# Minibinder variants against the sigma factor YlaC

Target, RNA polymerase sigma factor YlaC: MKHRDSIEDLYRQYYQEILNYLFRRTHHLETAKDLAQDTFVKALNGLASFRGHSSIRTWLYTIAHHTFINWYRRDVKYQFTEISKNEGLTQTTYDQPEQYLSRTVKSETLRQELLKLKDQHQSVLILREFQELSYEEIAEILGWSLSKVNTTLHRARLELKKNMTKSREEERI

Starting minibinder, 85 residues: MTKEELLEKLARALQRATPESEEYLNFNRLYARAIVQRGRAMGLSDEEILEKFTRAVDEAIAAQAARGSTDVAELLDEIVRRFDA

Predicted starting complex, target first:
């Protein structure tokens, strides 16, 4: 039976996983909800022109990824770059309230260490390890070759492991 | 009329075209936001958006009934086509 590609079908099938992806990237539920809504508004308004993507799922993640990147570059990276060159001594940014940052740091060391990774490493790790997308899907979403996906994922895993080991040693001291 | 009032009225109009459930309630609110963006890109005022969308919904429902269809996804696609016309 052929599955329909209406926006209602896309919403029912994919909304939760897109929200989860955006939550993993922003670490703030309300921001993730806003970006997920923006993603699906763009999907609804672009569905008639959908073409050239290998799947609807990959297309949605592409929209979600670009929506996150635009938000991050405009609202977070500008302020984060000016402040966060001393990551061990960070102050909050406009888009990360003190209570949110404090709760995140107290709750989960892995999330802390993911936040320290550069964007390309975070992107590929989350898409592969948490959203379970294939290397081909990730390559399409990020606009990379399969070779770059494989290499970048390998380096991201190593960097995360290194950061996790260093963090554990600092906690013991 | 405020944007929140417009969104509520659009979502309510859409409820006539969709089953009543928590899933569709959330979808209808998202759909309403997309319609506002779409209508504003067309240069419509908020009042024009509400009138045009409500008419599109009513006409699509009547056309679907005349065909004997109950396909919600088809109905939603037709509403957008009529709104764009």
């Amino acid at each position: 039976m052929k599955h329909r590609d209406s926006i209602e079908d896309l919403y029912r099938q994919y909304y939760q996983e897109i929200l989860n992806y955006l939550f993993r990237r922003t670490h703030h539920l309300e921001t993730a909800k806003d970006l997920a809504q923006d993603t699906f508004v763009k999907a609804l308004n672009g569905l008639a022109s959908f073409r050239g993507h290998s799947s609807i799922r990959t297309w949605l993640y592409t929209i979600a990824h670009h929506t996150f990147i635009n938000w991050y570059r405009r609202d977070v990276k500008y302020q984060f770059t000016e402040i966060s060159k001393n990551e061990g001594l960070t102050q909050t940014t406009y888009d990360q309230p003190e209570q949110y940052l404090s709760r995140t740091v107290k709750s989960e060391t892995l999330r802390q260490e993911l936040l320290k990774l550069k964007d390309q490493h975070q992107s590929v790790l989350i898409l592969r390890e948490f959203q379970e997308l294939s290397y081909e899907e990730i390559a399409e979403i990020l606009g990379w070759s399969l070779s770059k996906v494989n290499t970048t994922l390998h380096r991201a895993r190593l960097e995360l492991k290194k950061n996790m080991t260093k963090s554990r040693e600092e906690e013991r001291i | 009329m405020t944007k929140e009032e417009l969104l509520e009225k659009l979502a309510r109009a859409l409820q006539r075209a969709t089953p009543e459930s928590e899933e569709y309630l959330n979808f209808n609110r998202l759909y309403a936001r997309a319609i506002v963006q779409r209508g504003r890109a067309m240069g419509l005022s908020d009042e024009e958006i509400l009138e045009k969308f409500t008419r599109a919904v009513d006409e699509a429902i009547a056309a679907q009934a005349a065909r004997g269809s109950t396909d919600v996804a088809e109905l939603l696609d037709e509403i957008v086509r009529r709104f764009d016309a």

The site on YlaC joined two helical stretches, one carrying I7, E8, Y11 and R12 and the other Q37, D38, F40, V41, L44 and N45, with loop residues R4 and S6 nearby. It presented a hydrophobic patch bordered by polar and charged groups. The starting binder met it mainly through helix 2, with a smaller contribution from helix 4.

All structures and binding effects described here were computed, and none was measured. Each variant was built on and compared with the template, meaning the best design so far, which was initially the starting design.

## 1. I35F and D77E

Binder I35, in helix 2, had no steady contact with the target, and D77, in helix 4, only grazed target S6. Predicted engagement of the target by the I35F/D77E variant waned sharply, and the template was kept. No reliable bound structure emerged. The sparse original contacts did not explain the loss, and either mutation could have caused it.

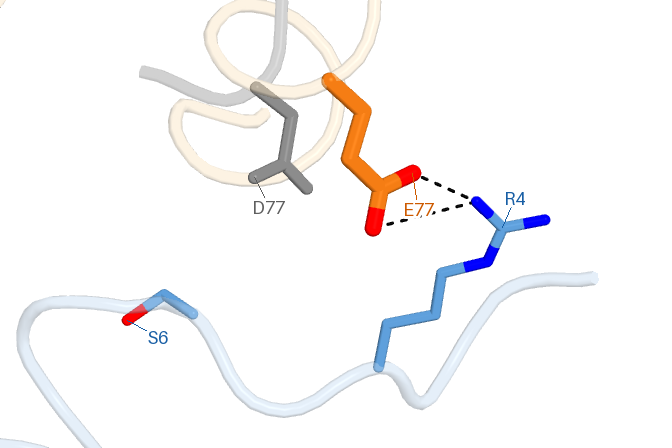
Binder D77E near target R4 and S6, with the old side chain in gray, the new one in orange and target residues in blue. The close-ups each come from a single predicted structure, whose polar contacts are dashed; the text follows the consensus of the predictions, so the two can differ.

## 2. A73V

Binder A73, in helix 4, lightly brushed target S6 and E8. In our computational screen, A73V was predicted to weaken binding severely, so it was dropped. The binder could no longer be placed with confidence. A branched valine may have been too bulky close to the backbone, where helix 4 approached the target.

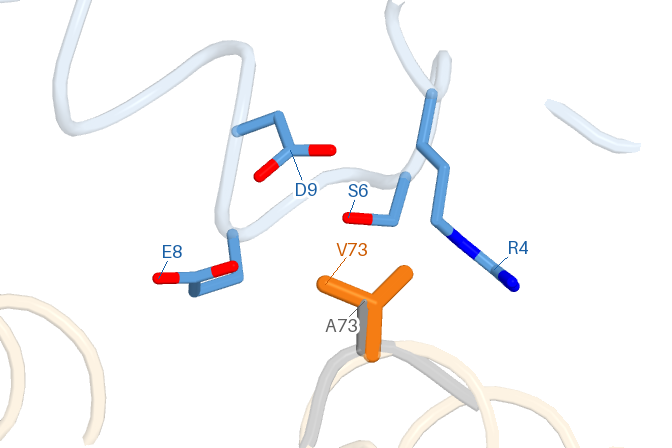
Binder A73V, overlaid on the template's pose, with target R4, S6, E8 and D9.

## 3. E23D and R38L

In binder helix 2, E23 lay against target R12 and formed a salt bridge with it, while R38 hydrogen-bonded to target N45. With E23D and R38L, the binder was expected to bind far less tightly, and neither was retained. There was no dependable complex to inspect. The shorter aspartate may have reached R12 poorly, and a leucine side chain cannot hydrogen-bond, but these effects were not separated.

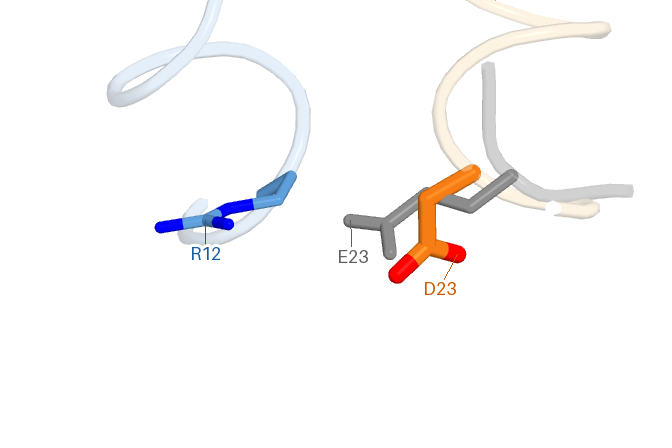
Binder E23D, superimposed on the template's pose, beside target R12.

## 4. L30F

Binder L30, in helix 2, rested against the rings of target Y11 and F40. Modelled engagement by the L30F variant persisted essentially unchanged, and the template kept leucine. The phenylalanine touched target I7, Y11, Q37, F40 and V41. This patch apparently had room for a larger hydrophobic group, although the wider contact brought no clear benefit.

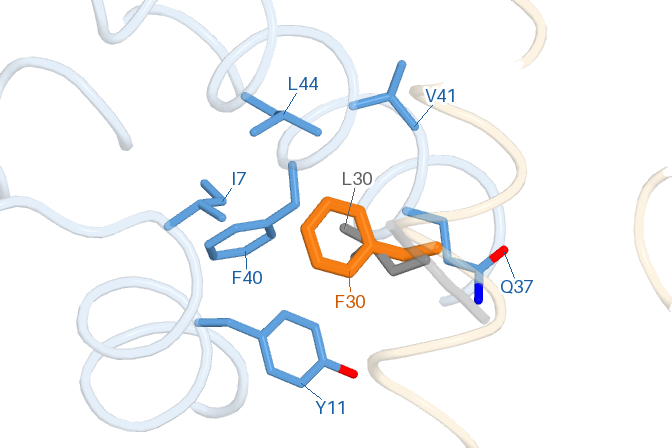
Binder L30F among target I7, Y11, Q37, F40, V41 and L44.

## 5. A34Y and A73H

Binder A34, in helix 2, sat against target V41 and L44, while A73 skimmed target S6 and E8. Our screen predicted that A34Y with A73H would greatly weaken binding, and the pair was discarded. No convincing binding arrangement was found. Both mutations replaced a methyl group with a ring close to the target, so crowding at either position was plausible.

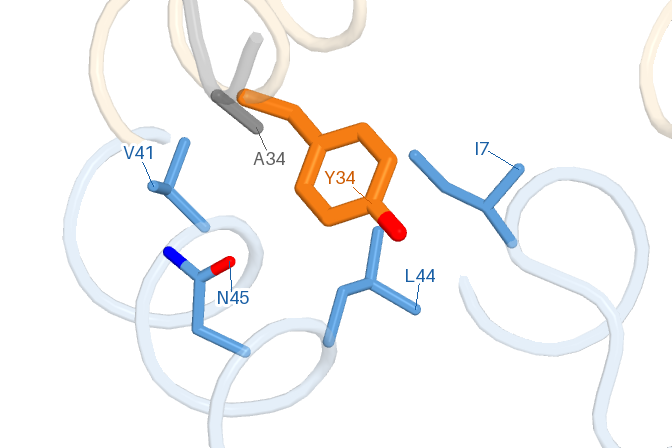
Binder A34Y with target I7, V41, L44 and N45.

## 6. Y31F

Binder Y31, in helix 2, leaned on target L44. With Y31F, the binder was expected to bind about as tightly, and tyrosine stayed in the template. The new ring met target I7 instead, and binder L76 lost its contact with target E8. The hydroxyl seemed dispensable in this background, perhaps because either ring could find a hydrophobic partner.

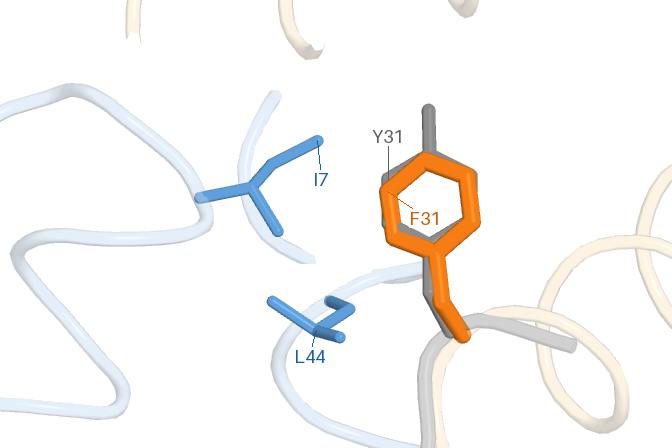
Binder Y31F with target I7 and L44.

## 7. F27I and R33K

In binder helix 2, F27 covered target I7, E8 and Y11. Binder R33 hydrogen-bonded to target Q37, formed a salt bridge with D38 and touched V41. Predicted engagement by the F27I/R33K variant intensified, and it became the template.

Binder I27 retained contact with target E8 and Y11, while K33 kept the salt bridge and the V41 contact without the hydrogen bond. Binder Y24 switched its hydrogen bond from target E8 to R12, and binder Y31 gained one to E8. The smaller side chains may have let the helix settle differently, but neither mutation could be credited alone.

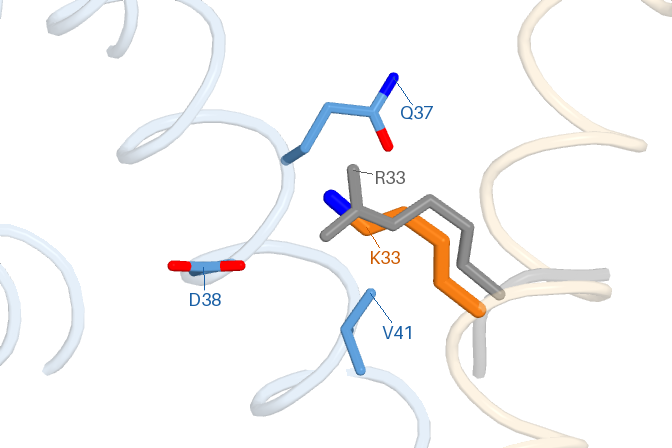
Binder R33K with target Q37, D38 and V41.

## 8. A73S

Binder A73 still made only glancing contact with target S6 and E8. In our computational screen, A73S was predicted to strengthen binding, and it joined F27I and R33K in the template. The serine formed a hydrogen bond to target E8. It probably supplied a partner for the carboxylate while remaining small enough for a position that had not accommodated valine.

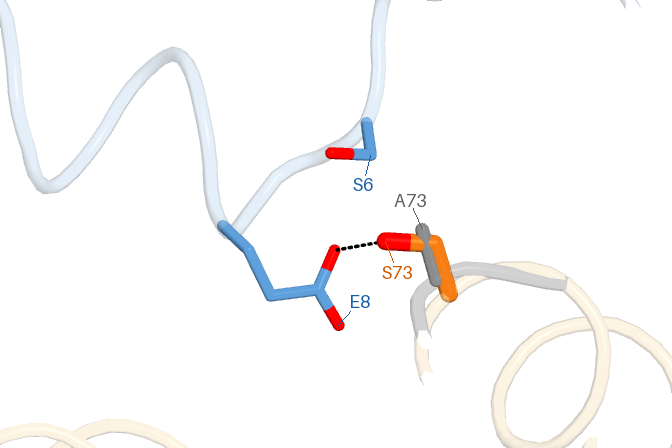
Binder A73S beside target S6 and E8.

## 9. I27L

Binder I27 lay against target E8 and Y11. With I27L, the binder was expected to bind less tightly, so isoleucine was retained. Leucine touched the same residues, and binder L30 gained contact with target L44, so the contacts did not explain the decline. The two isomers branch at different carbons, which may have altered the fit.

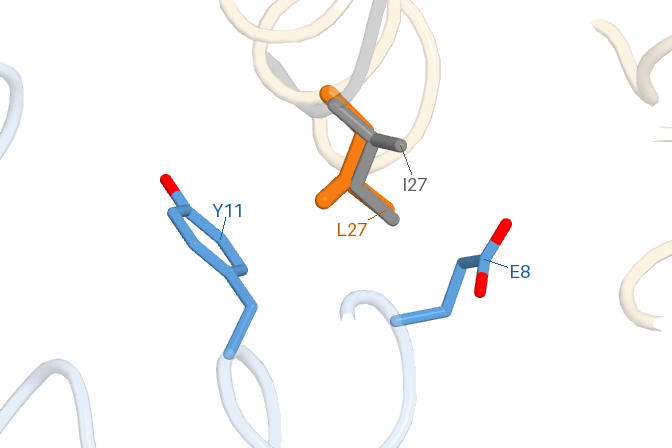
Binder I27L with target E8 and Y11.

## 10. S73N

Binder S73 was hydrogen-bonded to target E8. Computed engagement by the S73N variant waned, and serine stayed. Asparagine pressed against target S6 and E8 but did not form the hydrogen bond. Polarity alone was apparently insufficient, and the longer side chain may have held its donor in an unsuitable place.

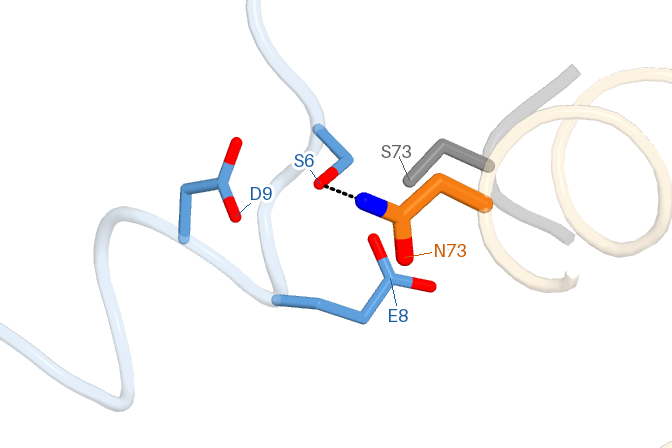
Binder S73N with target S6, E8 and D9.

## 11. Q37Y and E74M

Binder Q37, in helix 2, hydrogen-bonded to target N45, whereas E74, in helix 4, had no lasting target contact. In our screen, Q37Y with E74M was predicted to weaken binding, and neither was carried forward. The tyrosine hardly reached N45, M74 found no steady partner, and binder K33 lost contact with target Q37. The missing hydrogen bond was a likely contributor, although an effect of E74M could not be excluded.

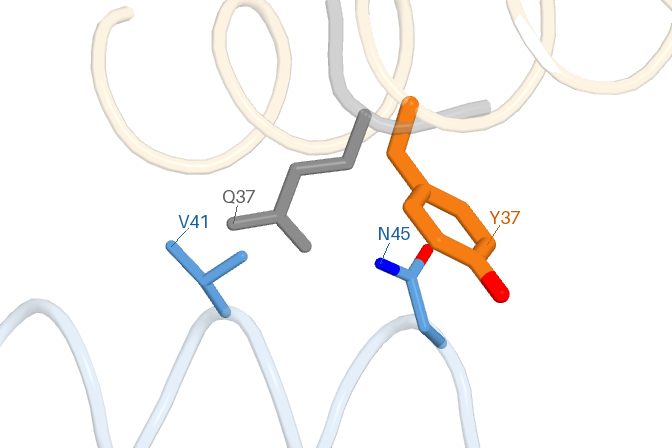
Binder Q37Y with target V41 and N45.

## 12. L76H

Binder L76, in helix 4, rested on target E8. With L76H, the binder was expected to bind less tightly, leaving the template unchanged. Histidine kept that contact and added a hydrogen bond to E8, while binder E23 gained contact with target Y11. These gains did not account for the result. Removing a polar ring from water may have cost more than the new bond returned.

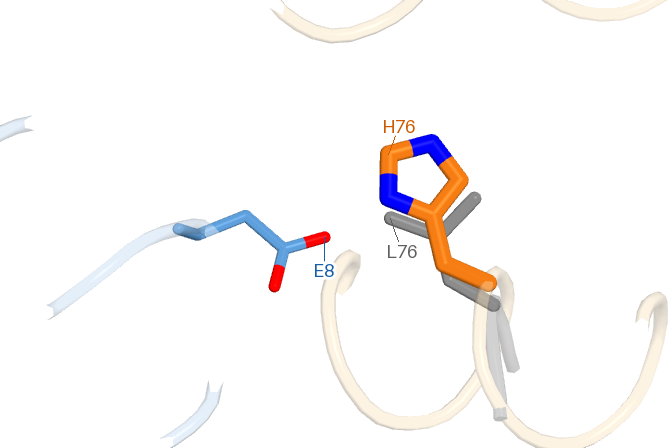
Binder L76H beside target E8.

## 13. E23F and A34S

Binder E23 lay against target R12 in a salt bridge, and binder A34 touched target L44. Predicted engagement by the E23F/A34S variant intensified, and both mutations entered the template.

Binder F23 gave up the salt bridge but spread across target E8, Y11 and R12. Binder S34 kept the L44 contact and hydrogen-bonded to target N45. Hydrogen bonds from binder Y24, Y31 and R38 to target R12, E8 and N45, respectively, disappeared. Broader aromatic packing, the serine's new bond or both may have outweighed those losses.

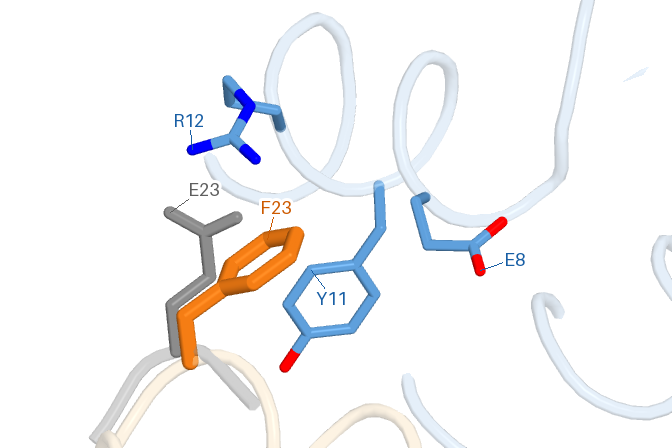
Binder E23F with target E8, Y11 and R12.

## 14. I27Y and Q37F

Binder I27 contacted target E8 and Y11, and binder Q37 hydrogen-bonded to target N45. In our computational screen, I27Y with Q37F was predicted to weaken binding drastically, and the template stood. The bound arrangement was too uncertain to interpret. Phenylalanine could not preserve the bond to N45, and tyrosine may have been crowded near binder F23, but their separate effects remained unknown.

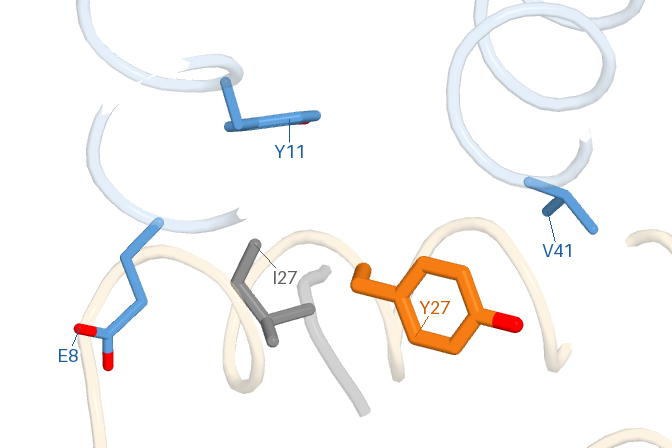
Binder I27Y with target E8, Y11 and V41.

## 15. F23T and Y31E

Binder F23 covered target E8, Y11 and R12, while binder Y31 now lay against target I7 and L44. With F23T and Y31E, the binder was expected to bind much less tightly, and both were set aside. No trustworthy complex was obtained. Removing both rings probably sacrificed packing, and glutamate would have brought a charge to a hydrophobic surface, though neither mutation was tested alone.

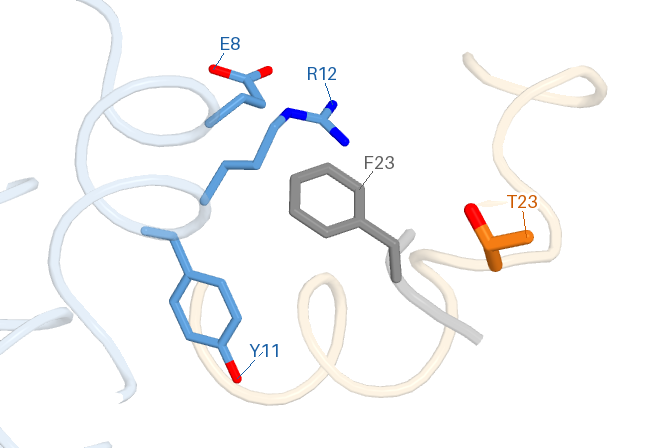
Binder F23T, overlaid on the template's pose, with target E8, Y11 and R12.

## 16. S34A and A85R

Binder S34 touched target L44 and hydrogen-bonded to N45, while the binder's terminal loop residue A85 had no steady target contact. Modelled engagement by the S34A/A85R variant persisted at about the same level, so the template was not replaced.

Alanine kept the L44 contact, binder R38 took over hydrogen bonding to N45, and R85 found no stable partner on the target. Binder L30 exchanged contact with target Y11 for I7. This suggested that serine was dispensable and E23F mattered more in variant 13, provided A85R had little effect of its own.

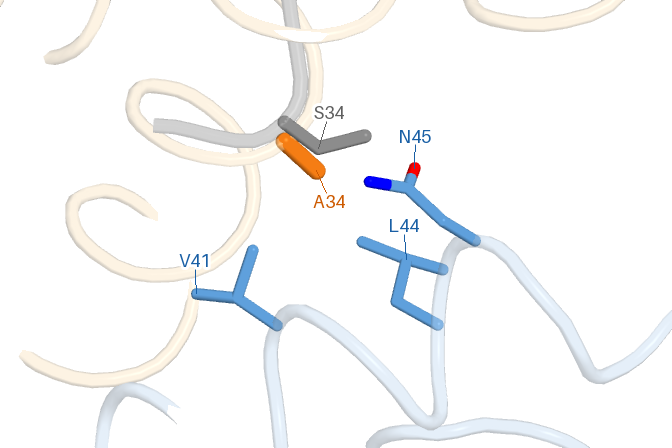
Binder S34A with target V41, L44 and N45.

## 17. L30T

Binder L30 nestled among target Y11, Q37, F40 and V41. Our screen predicted that L30T would greatly weaken binding, and leucine was kept. The variant had no well-defined position on the target. Since phenylalanine had been tolerated in an earlier template, threonine was probably too short and polar to cover this hydrophobic patch.

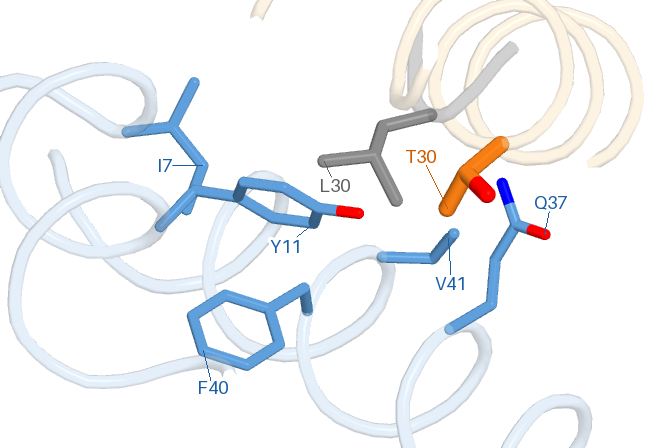
Binder L30T, superimposed on the template's pose, with target I7, Y11, Q37, F40 and V41.

## The resulting design

The best design overall was variant 13: MTKEELLEKLARALQRATPESEFYLNINRLYAKSIVQRGRAMGLSDEEILEKFTRAVDEAIAAQAARGSTDVSELLDEIVRRFDA

It carried E23F, F27I, R33K, A34S and A73S and was predicted to bind far better than the starting design, with a confidently modelled interface. Alongside the contacts described above, binder N26 lay against target Y11, and binder D77 formed a salt bridge with target R4.

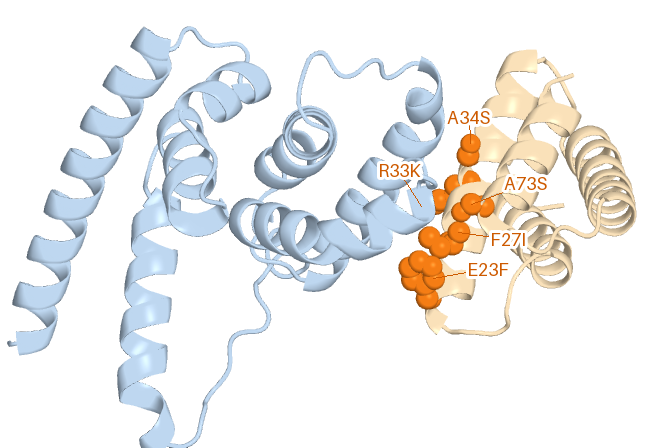
The whole final complex, with the target in pale blue, the binder in pale orange and side chains that differ from the start as orange spheres.

## What YlaC wants from a binder

The predictions favored a hydrophobic face on binder helix 2. At its center, position 30 needed a substantial nonpolar side chain, leucine or phenylalanine, against target Y11 and F40. Isoleucine was preferred to leucine at binder position 27, and the best design placed phenylalanine at 23 across target E8, Y11 and R12. Either tyrosine or phenylalanine served at binder position 31, near target I7 and L44.

Around that face, the favored designs had a positive residue at 33 for target D38, a small alanine or serine at 34 against target L44, and glutamine at 37 for target N45. On helix 4, they paired serine at 73 and leucine at 76 with target E8, and the best design set aspartate at 77 opposite target R4.

The predictions argued directly against threonine at binder position 30, valine or asparagine at 73, and histidine at 76. Evidence from paired mutations also cautioned, less decisively, against rings at 34 or 37, tyrosine at 27, short polar residues at 23 and a negative charge at 31. Added contacts did not reliably improve predicted binding, which appeared to depend more on matching each side chain's size, shape and polarity to its position.